# Editing a minibinder against Calmodulin 1

Target, Calmodulin 1: MSQVSPTQADQLTEEQIAEFKEAFSLFDKDGDGTITTKELGTVMRSLGQNPTEAELQDMINEVDADGNGTIDFPEFLTMMARKMKDTDSEEEIREAFRVFDKDGNGYISAAELRHVMTNLGEKLTDEEVDEMIREADIDGDGQVNYEEFVQMMTAK

Starting binder: SKEKIEKRLRELEKNSLKIAKERGDKSAYYRIRWLFPYAMILVELYSENEEDDIRILWEVLIRLMRIFN

Backbone model:
């Protein structure tokens, strides 16, 4: 008897599923196949957060389709495969790049980065802007092209 | 609402930047500096409901865990 598959998860390649399985393992450290509020809380606190039990349960409940208080991998996969406005992750990254690349020339300059970051409410010094460029700029040309941006957004 | 997820993302940003700085991990610090503006753009351009917000939040958590591990 086959189990019911999530609609958007049906469109994933085996490679994409394996990548999500690896991501799931970041939370399911004991390997029992579920993410509990305790495991989520441990992760959140390692990131400097102090969530209440109610907040942890809310995060689990949004994913927990069967209402058992934990997230299994099929539920996790369904959530991660969710398409916003019917766009895939590649298009999401491409549209974000277009926000940064204001003049549309295929590159993010330091000046464009500063301008966009200010509009997004980020407070950065000139040195921090230069360091952001340097962190993403694989080819060393002082700007960030689309491929470098994708690497920054998807790097393990 | 978008205000709720944005507040949560700002708190994650603040705390994760603090951790990277305390570790002296400049690469982590600047990878985090790229991550959160990207997440905010996704919220502004694509999120229409709480399920979208949750997907964005879990994606951010995954990326933070990878940055620090």
């Amino acid at each position: 008897m086959s189990q019911v598959s999530p609609t958007q998860a049906d469109q994933l390649t085996e490679e994409q599923i394996a990548e999500f399985k690896e991501a799931f393992s970041l939370f399911d450290k004991d390997g029992d196949g579920t993410i509990t509020t305790k495991e989520l809380g441990t992760v959140m606190r390692s990131l400097g957060q102090n969530p209440t039990e109610a907040e942890l349960q809310d995060m689990i409940n949004e994913v927990d389709a069967d209402g058992n208080g934990t997230i299994d991998f099929p539920e996790f996969l369904t959530m991660m495969a969710r398409k916003m406005k019917d766009t895939d992750s590649e298009e999401e990254i491409r549209e974000a790049f277009r926000v940064f690349d204001k003049d549309g020339n295929g590159y993010i300059s330091a000046a464009e980065l500063r301008h966009v970051m200010t509009n997004l409410g980020e407070k950065l010094t000139d040195e921090e802007v230069d360091e952001m460029i340097r962190e993403a700029d694989i080819d060393g040309d002082g700007q960030v092209n689309y491929e470098e941006f994708v690497q920054m957004m998807t790097a393990k | 609402s978008k205000e709720k997820i944005e507040k949560r993302l700002r708190e994650l940003e603040k705390n994760s930047l603090k951790i990277a700085k305390e570790r002296g991990d400049k690469s982590a610090y600047y990878r985090i500096r790229w991550l959160f503006p990207y997440a905010m753009i996704l919220v502004e351009l694509y999120s229409e409901n709480e399920e979208d917000d949750i997907r964005i939040l879990w994606e951010v958590l995954i990326r933070l865990m990878r940055i620090f591990n």

All structures and binding outcomes described here were predicted by computation, and none was measured.

## Design 1: Y46H and N49Q

With Y46H and N49Q, predicted binding stayed about level, so the starting binder remained the incumbent. In binder helix 2, Tyr46 had rested against target Met84, Lys85, Thr87, Glu92 and Glu95. The smaller histidine touched Glu92 and hydrogen-bonded to Glu95. In the following binder loop, Gln49 lost the hydrogen bond from Asn49 to target Arg82. Those lost contacts may have been dispensable, or offset by the new bond.

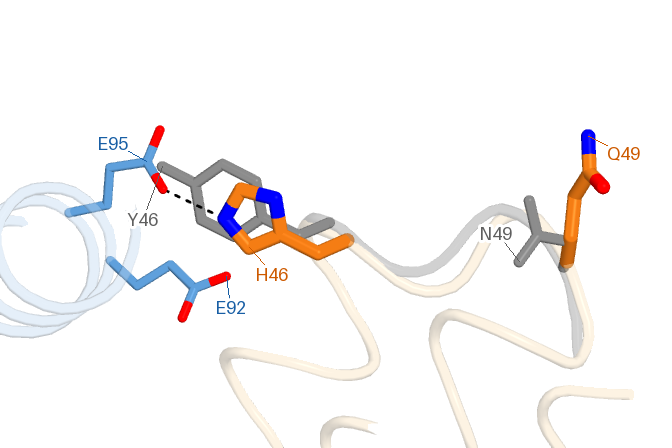
Y46H and N49Q near target Glu92 and Glu95, with the old binder laid onto the new pose, old side chains gray, new ones orange and target residues blue. The close-ups each come from a single predicted structure, whose polar contacts are dashed; only those that persist from model to model count as bonds in the text.

## Design 2: E13Q

E13Q left the modelled hold on the target looser than the incumbent's. Glu13, in binder helix 1, had sat near the like-charged target Glu122, which the neutral glutamine only grazed. Removing repulsion would ordinarily help, but binder Tyr29 lost its hydrogen bond to target Glu128, and binder Pro37 and Ile41 lost some packing. These losses may have outweighed the relief.

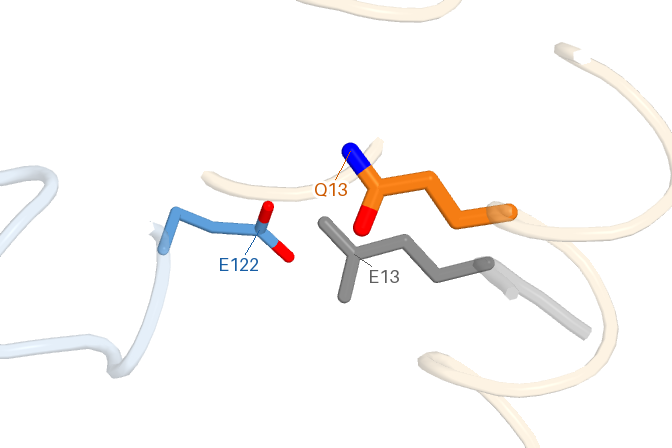
E13Q beside target Glu122.

## Design 3: E50D

The model estimated that E50D diminished binding. At the start of binder helix 3, aspartate shortened the side chain but still left a negative charge near target Glu62. Elsewhere, binder Arg66 came near the like-charged target Lys156, though the contacts offered no clear explanation for the decline.

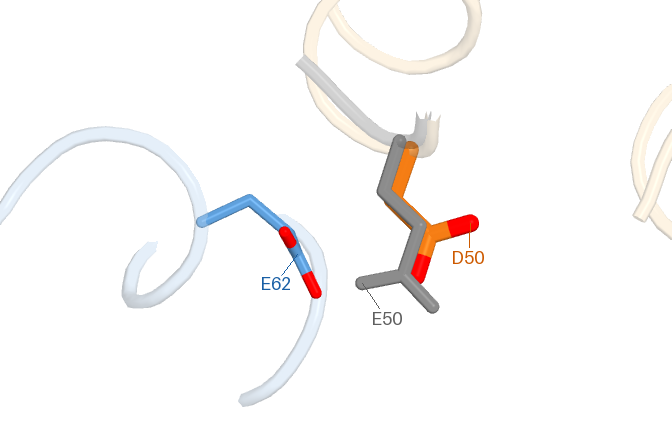
E50D beside target Glu62.

## Design 4: E48Q

Predicted binding after E48Q was better than the incumbent's, and the edit was carried forward. This position, in the loop between binder helices 2 and 3, lay against target Lys85 both before and after. Glutamine preserved the size of glutamate while removing its charge. That is no obvious advantage beside a lysine, and the contacts did not explain the gain.

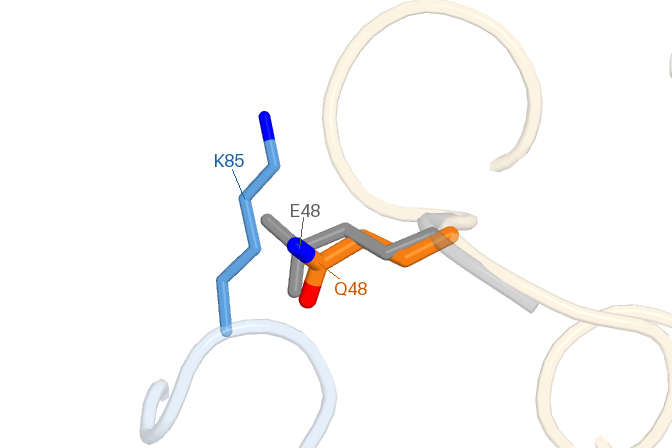
E48Q beside target Lys85.

## Design 5: I32V and M65Q

In the I32V and M65Q variant, the computed hold was weaker. Position 32 in binder helix 2 had no lasting target contact with either side chain. In helix 3, Met65 had nestled against target Val43 and Leu47, whereas Gln65 met target Leu26 instead. A polar amide probably suited this greasy surface less well, although an effect of I32V could not be excluded.

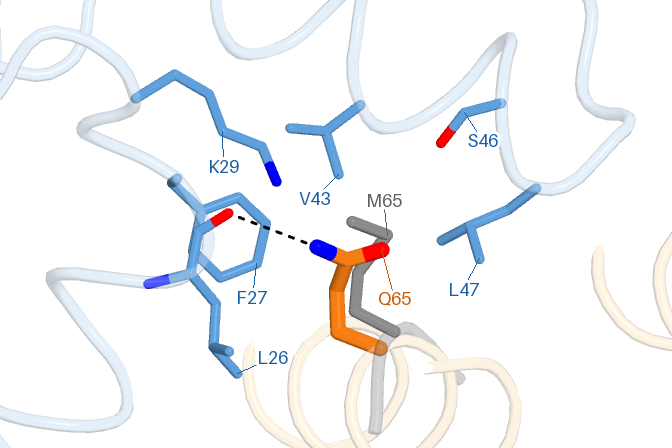
M65Q among target Leu26, Phe27, Val43 and Leu47.

## Design 6: W58M and I62R

Together, W58M and I62R were predicted to be roughly neutral for binding and were not kept. Both lay in binder helix 3. Trp58 had filled a hydrophobic pocket including target Phe27, Leu40, Ile71 and Met79, while Ile62 had touched target Ala23, Phe27, Phe76 and Met80. The binder changed position, bringing its Met58 against target residues including Phe20, Leu47 and Phe76, and its Arg62 against target Met80 and Met84. The new arrangement may have compensated for the lost packing.

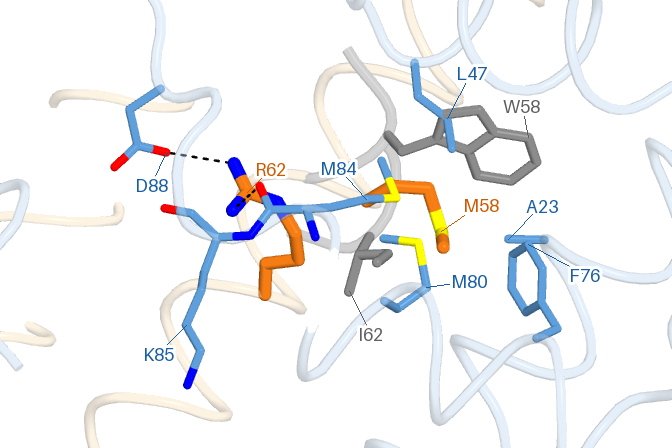
W58M and I62R with target Ala23, Leu47, Phe76, Met80 and Met84.

## Design 7: F36Y

Given F36Y, predicted binding dropped. Phe36, in binder helix 2, had made no persistent target contact, while tyrosine, with its added hydroxyl, reached target Glu122. However, binder Arg10, Ser27 and Tyr29 lost their respective hydrogen bonds to the target's Leu120 backbone, Glu135 and Glu128. In this background, the contacts gained may not have repaid those losses.

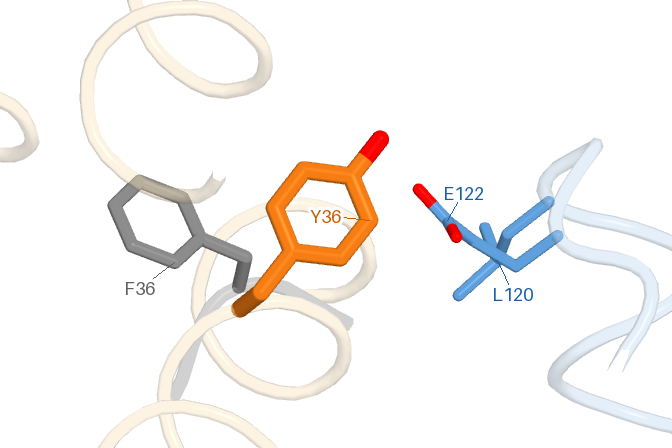
F36Y near target Leu120 and Glu122.

## Design 8: F36Y, W58M and I62R

Combining F36Y, W58M and I62R left the modelled hold about as it was, and the incumbent stayed. The binder again settled differently. Its Tyr36 hydrogen-bonded to target Glu122, and its Met58 met target Phe27, Leu47, Phe76 and Met80. Binder Arg62 traded the isoleucine's hydrophobic contacts for a salt bridge to target Asp88 and a hydrogen bond to the target's Thr87 backbone. Finding polar partners may have made its charge tolerable.

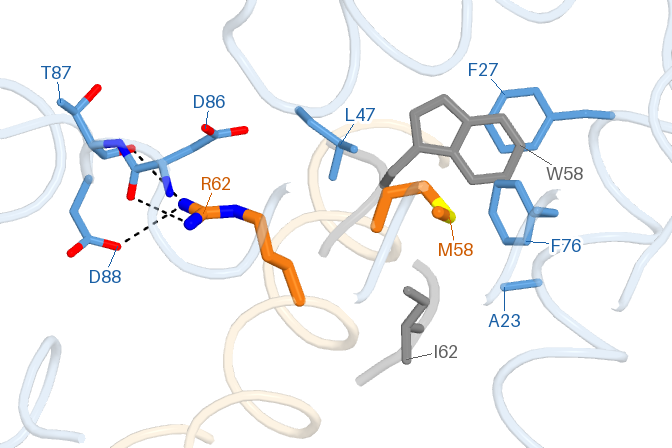
W58M and I62R with target Phe27, Leu47, Phe76, Thr87 and Asp88.

## Design 9: I62R

The model estimated that I62R alone greatly diminished binding. Binder Arg62 still touched target Ala23 but lost the isoleucine's contacts with Phe27, Phe76 and Met80, and it formed no salt bridge. A charge stranded on a hydrophobic surface was the likely cost. In the earlier designs containing I62R, W58M may have allowed the binder to move and avoid that penalty.

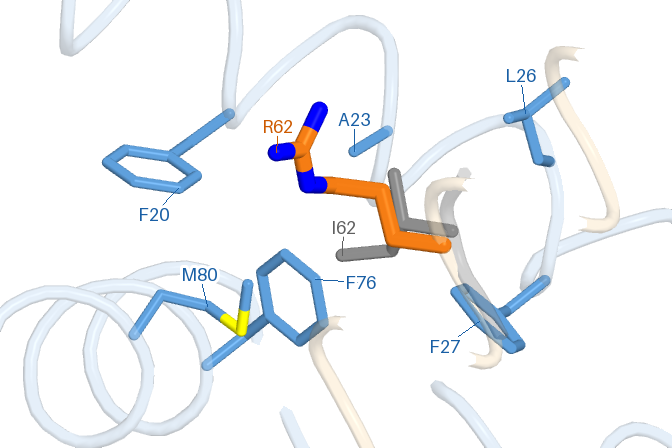
I62R among target Ala23, Phe27, Phe76 and Met80.

## Design 10: R33Y

Computed binding after R33Y was worse than the incumbent's. Arg33, in binder helix 2, had formed salt bridges with target Glu122 and Glu128 while lying against target Leu124 and Met132. Tyrosine preserved the nonpolar contacts but could not pair charges, a loss that apparently went uncompensated when this edit was made alone.

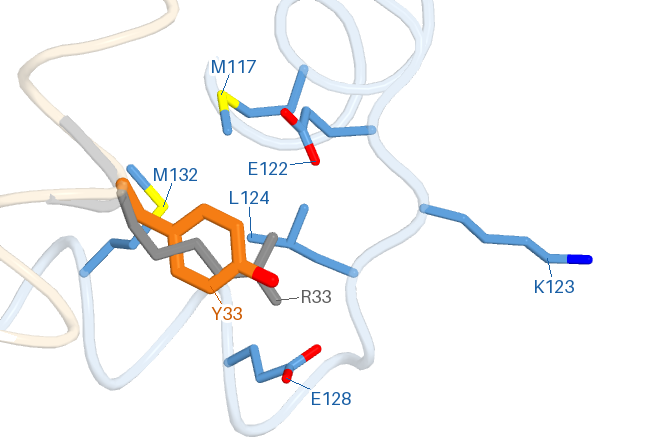
R33Y with target Glu122, Leu124, Glu128 and Met132.

## Design 11: N15Y and S27A

In the N15Y and S27A variant, the predicted hold was much weaker. In binder helix 1, Asn15 had hydrogen-bonded to the backbone of target Gly48, whereas tyrosine simply leaned on target Leu47 and Gly48. In helix 2, alanine removed the hydroxyl through which Ser27 had bonded to target Glu135. Either lost hydrogen bond could have mattered, as could the tyrosine's bulk.

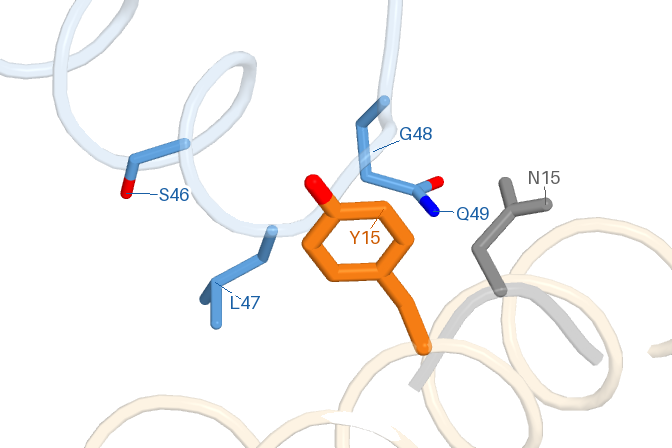
N15Y beside target Ser46, Leu47, Gly48 and Gln49.

## Design 12: Y46N

Y46N was predicted to hinder binding severely. Binder Tyr46 had spread across target Met84, Lys85, Thr87, Glu92 and Glu95. Asparagine touched Met84 and hydrogen-bonded to Glu95. Histidine had also bonded to Glu95 in Design 1, with no overall penalty, which suggested that a flat ring mattered more here than that hydrogen bond.

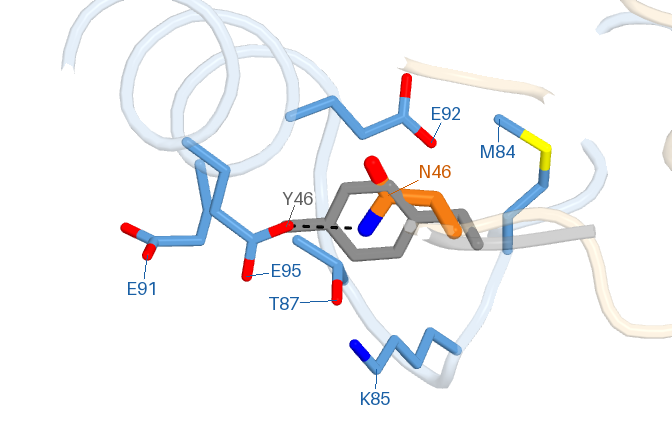
Y46N with target Met84, Lys85, Thr87, Glu92 and Glu95.

## Design 13: P37A and Y46F

With P37A and Y46F, predicted binding rose, and both joined E48Q in the incumbent. In binder helix 2, Ala37 kept the proline's contact with target Met117 but not with Glu122. Binder Phe46 retained a ring against target Glu92 and Glu95, though it touched less than tyrosine had. Elsewhere, binder Arg8 gained a salt bridge to target Glu55. Replacing proline, which cannot donate a backbone hydrogen bond, may have steadied the helix, but neither edit was tested alone.

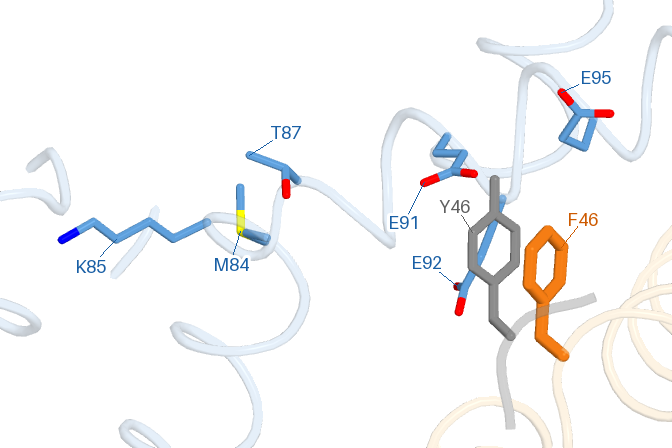
Y46F with target Met84, Lys85, Glu92 and Glu95.

## Design 14: L61R, I62D and R63S

L61R, I62D and R63S left the computed hold about where it was and were not adopted. In binder helix 3, Leu61 had touched target Met44, and Ile62 target Phe27, Phe76 and Met80. Neither charged replacement found a stable partner. Binder Ser63 lost the arginine's hydrogen bonds to the target backbone at Met152, Met153 and Ala155. The binder moved, and its Arg55 gained a salt bridge to target Glu92, but the contacts did not explain why so much loss was tolerated.

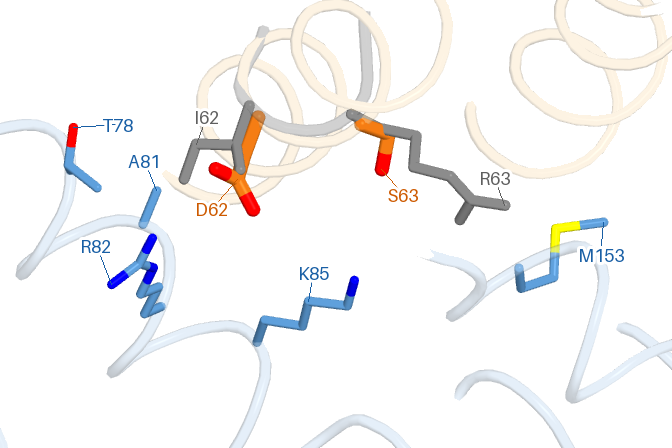
I62D and R63S with target Thr78, Arg82, Lys85 and Met153, the old binder laid onto the new pose.

## Design 15: L57M

The model estimated that L57M made little difference to binding, so leucine stayed. In binder helix 3, Leu57 had rested on target Met59, while methionine only brushed target Met44 and Met59. One hydrophobic side chain had replaced another at what was probably a minor contact.

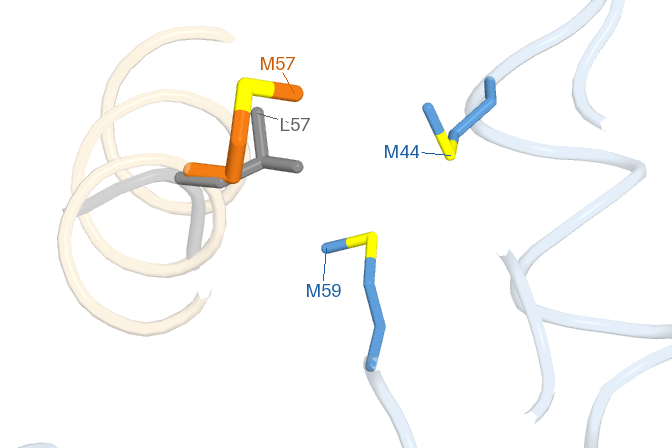
L57M near target Met44 and Met59.

## Design 16: W34G and W58F

Predicted binding after W34G and W58F was far worse than the incumbent's. Trp34, in binder helix 2, had filled a pocket including target Phe100, Ile108, Leu113, Val144, Phe149 and Met153, and had hydrogen-bonded to the target's Met132 backbone. Glycine scarcely reached Met153, and the binder shifted. Binder Phe58 still occupied much of the other tryptophan's pocket, though without its hydrogen bond to the target's Met59 backbone. Emptying the Trp34 pocket was the likelier cause, but the edits were not separated.

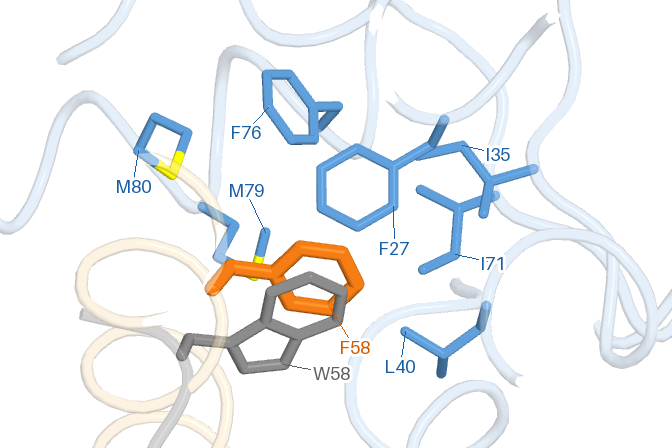
W58F among target Phe27, Leu40, Ile71, Phe76 and Met79.

## Design 17: R33Y, F36Y and I54E

In the R33Y, F36Y and I54E variant, the modelled hold was stronger, and all three edits entered the incumbent. Binder Tyr33 gave up the arginine's salt bridges but lay across target Met117, Glu122, Leu124 and Met132, while binder Tyr36 newly reached Glu122. In helix 3, Ile54 had touched target Asp58, Met59 and Glu62, whereas Glu54 kept only the like-charged Glu62.

Each tyrosine edit had lowered predicted binding on its own. Sitting about a helical turn apart, they may have fitted better together, or benefited from the nearby Ala37 now present. I54E might also have contributed, although its contacts suggested no reason why.

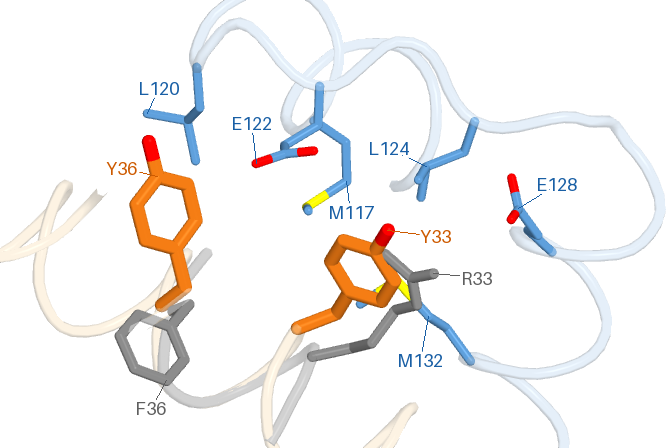
R33Y and F36Y with target Met117, Glu122, Leu124 and Met132.

## Design 18: D52N and E59M

D52N with E59M was predicted to hinder binding greatly, and the incumbent stood. In binder helix 3, Asp52 had formed a salt bridge with target Arg82 and touched target Met84, and neutral asparagine kept neither contact. Binder Met59 met target Thr87, where glutamate had met Met80. Binder Leu42 and Phe46 also came away from target Met84. Losing the salt bridge may have loosened this whole region, though E59M could have shared the responsibility.

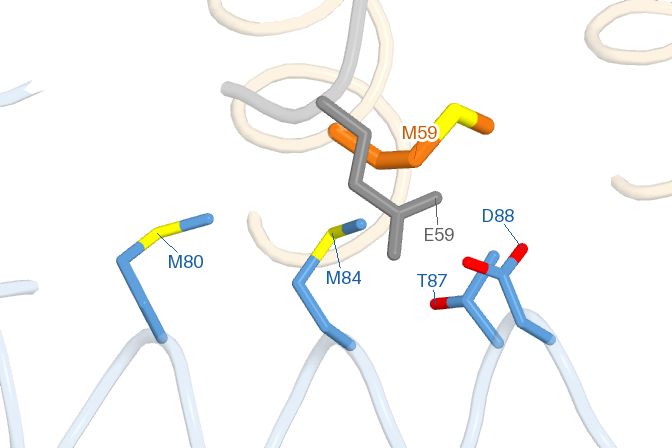
E59M near target Met80, Met84, Thr87 and Asp88.

## The final design: R33Y, F36Y, P37A, Y46F, E48Q and I54E

Design 17 was the best overall. Its predicted binding was far better than the starting binder's, and its interface was modelled with confidence.

Final sequence: SKEKIEKRLRELEKNSLKIAKERGDKSAYYRIYWLYAYAMILVELFSQNEEDDERILWEVLIRLMRIFN

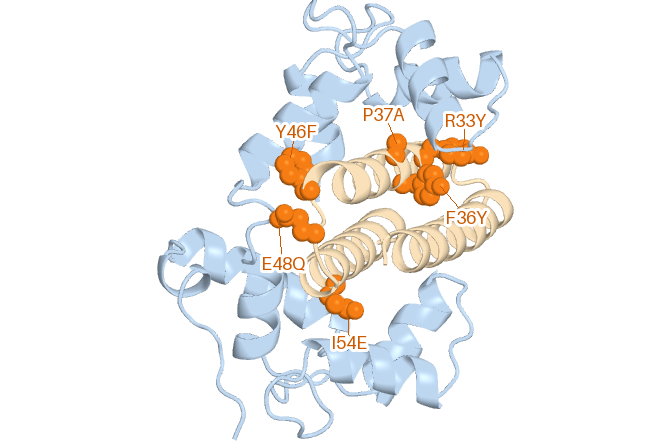
The whole final complex, with the target pale blue, the binder pale orange and side chains that differ from the start as orange spheres.

## What this target wants from a binder

The predictions favored large hydrophobic anchors in two target pockets: binder Trp34 beside target Phe100 and Phe149, and binder Trp58 beside target Phe27 and Ile71, supported by the binder's nonpolar Ile62 and Met65. They also favored an aromatic ring at binder position 46, with phenylalanine doing well alongside Ala37, and neutral glutamine at 48. Tyrosines at 33 and 36 were favored only together, in a binder that also carried Ala37 and Glu54.

The best design kept polar links from binder Asn15, Ser27 and Asp52 to target Gln49, Glu135 and Arg82, respectively. Paired edits that replaced these residues, or Trp34, fared much worse. The predictions also argued against a small amide at binder position 46, and against a charge at 62 unless accompanying edits let the binder reposition. Neutralizing binder Glu13 or shortening Glu50 lowered predicted binding too, so a like charge nearby was not sufficient reason to change a residue.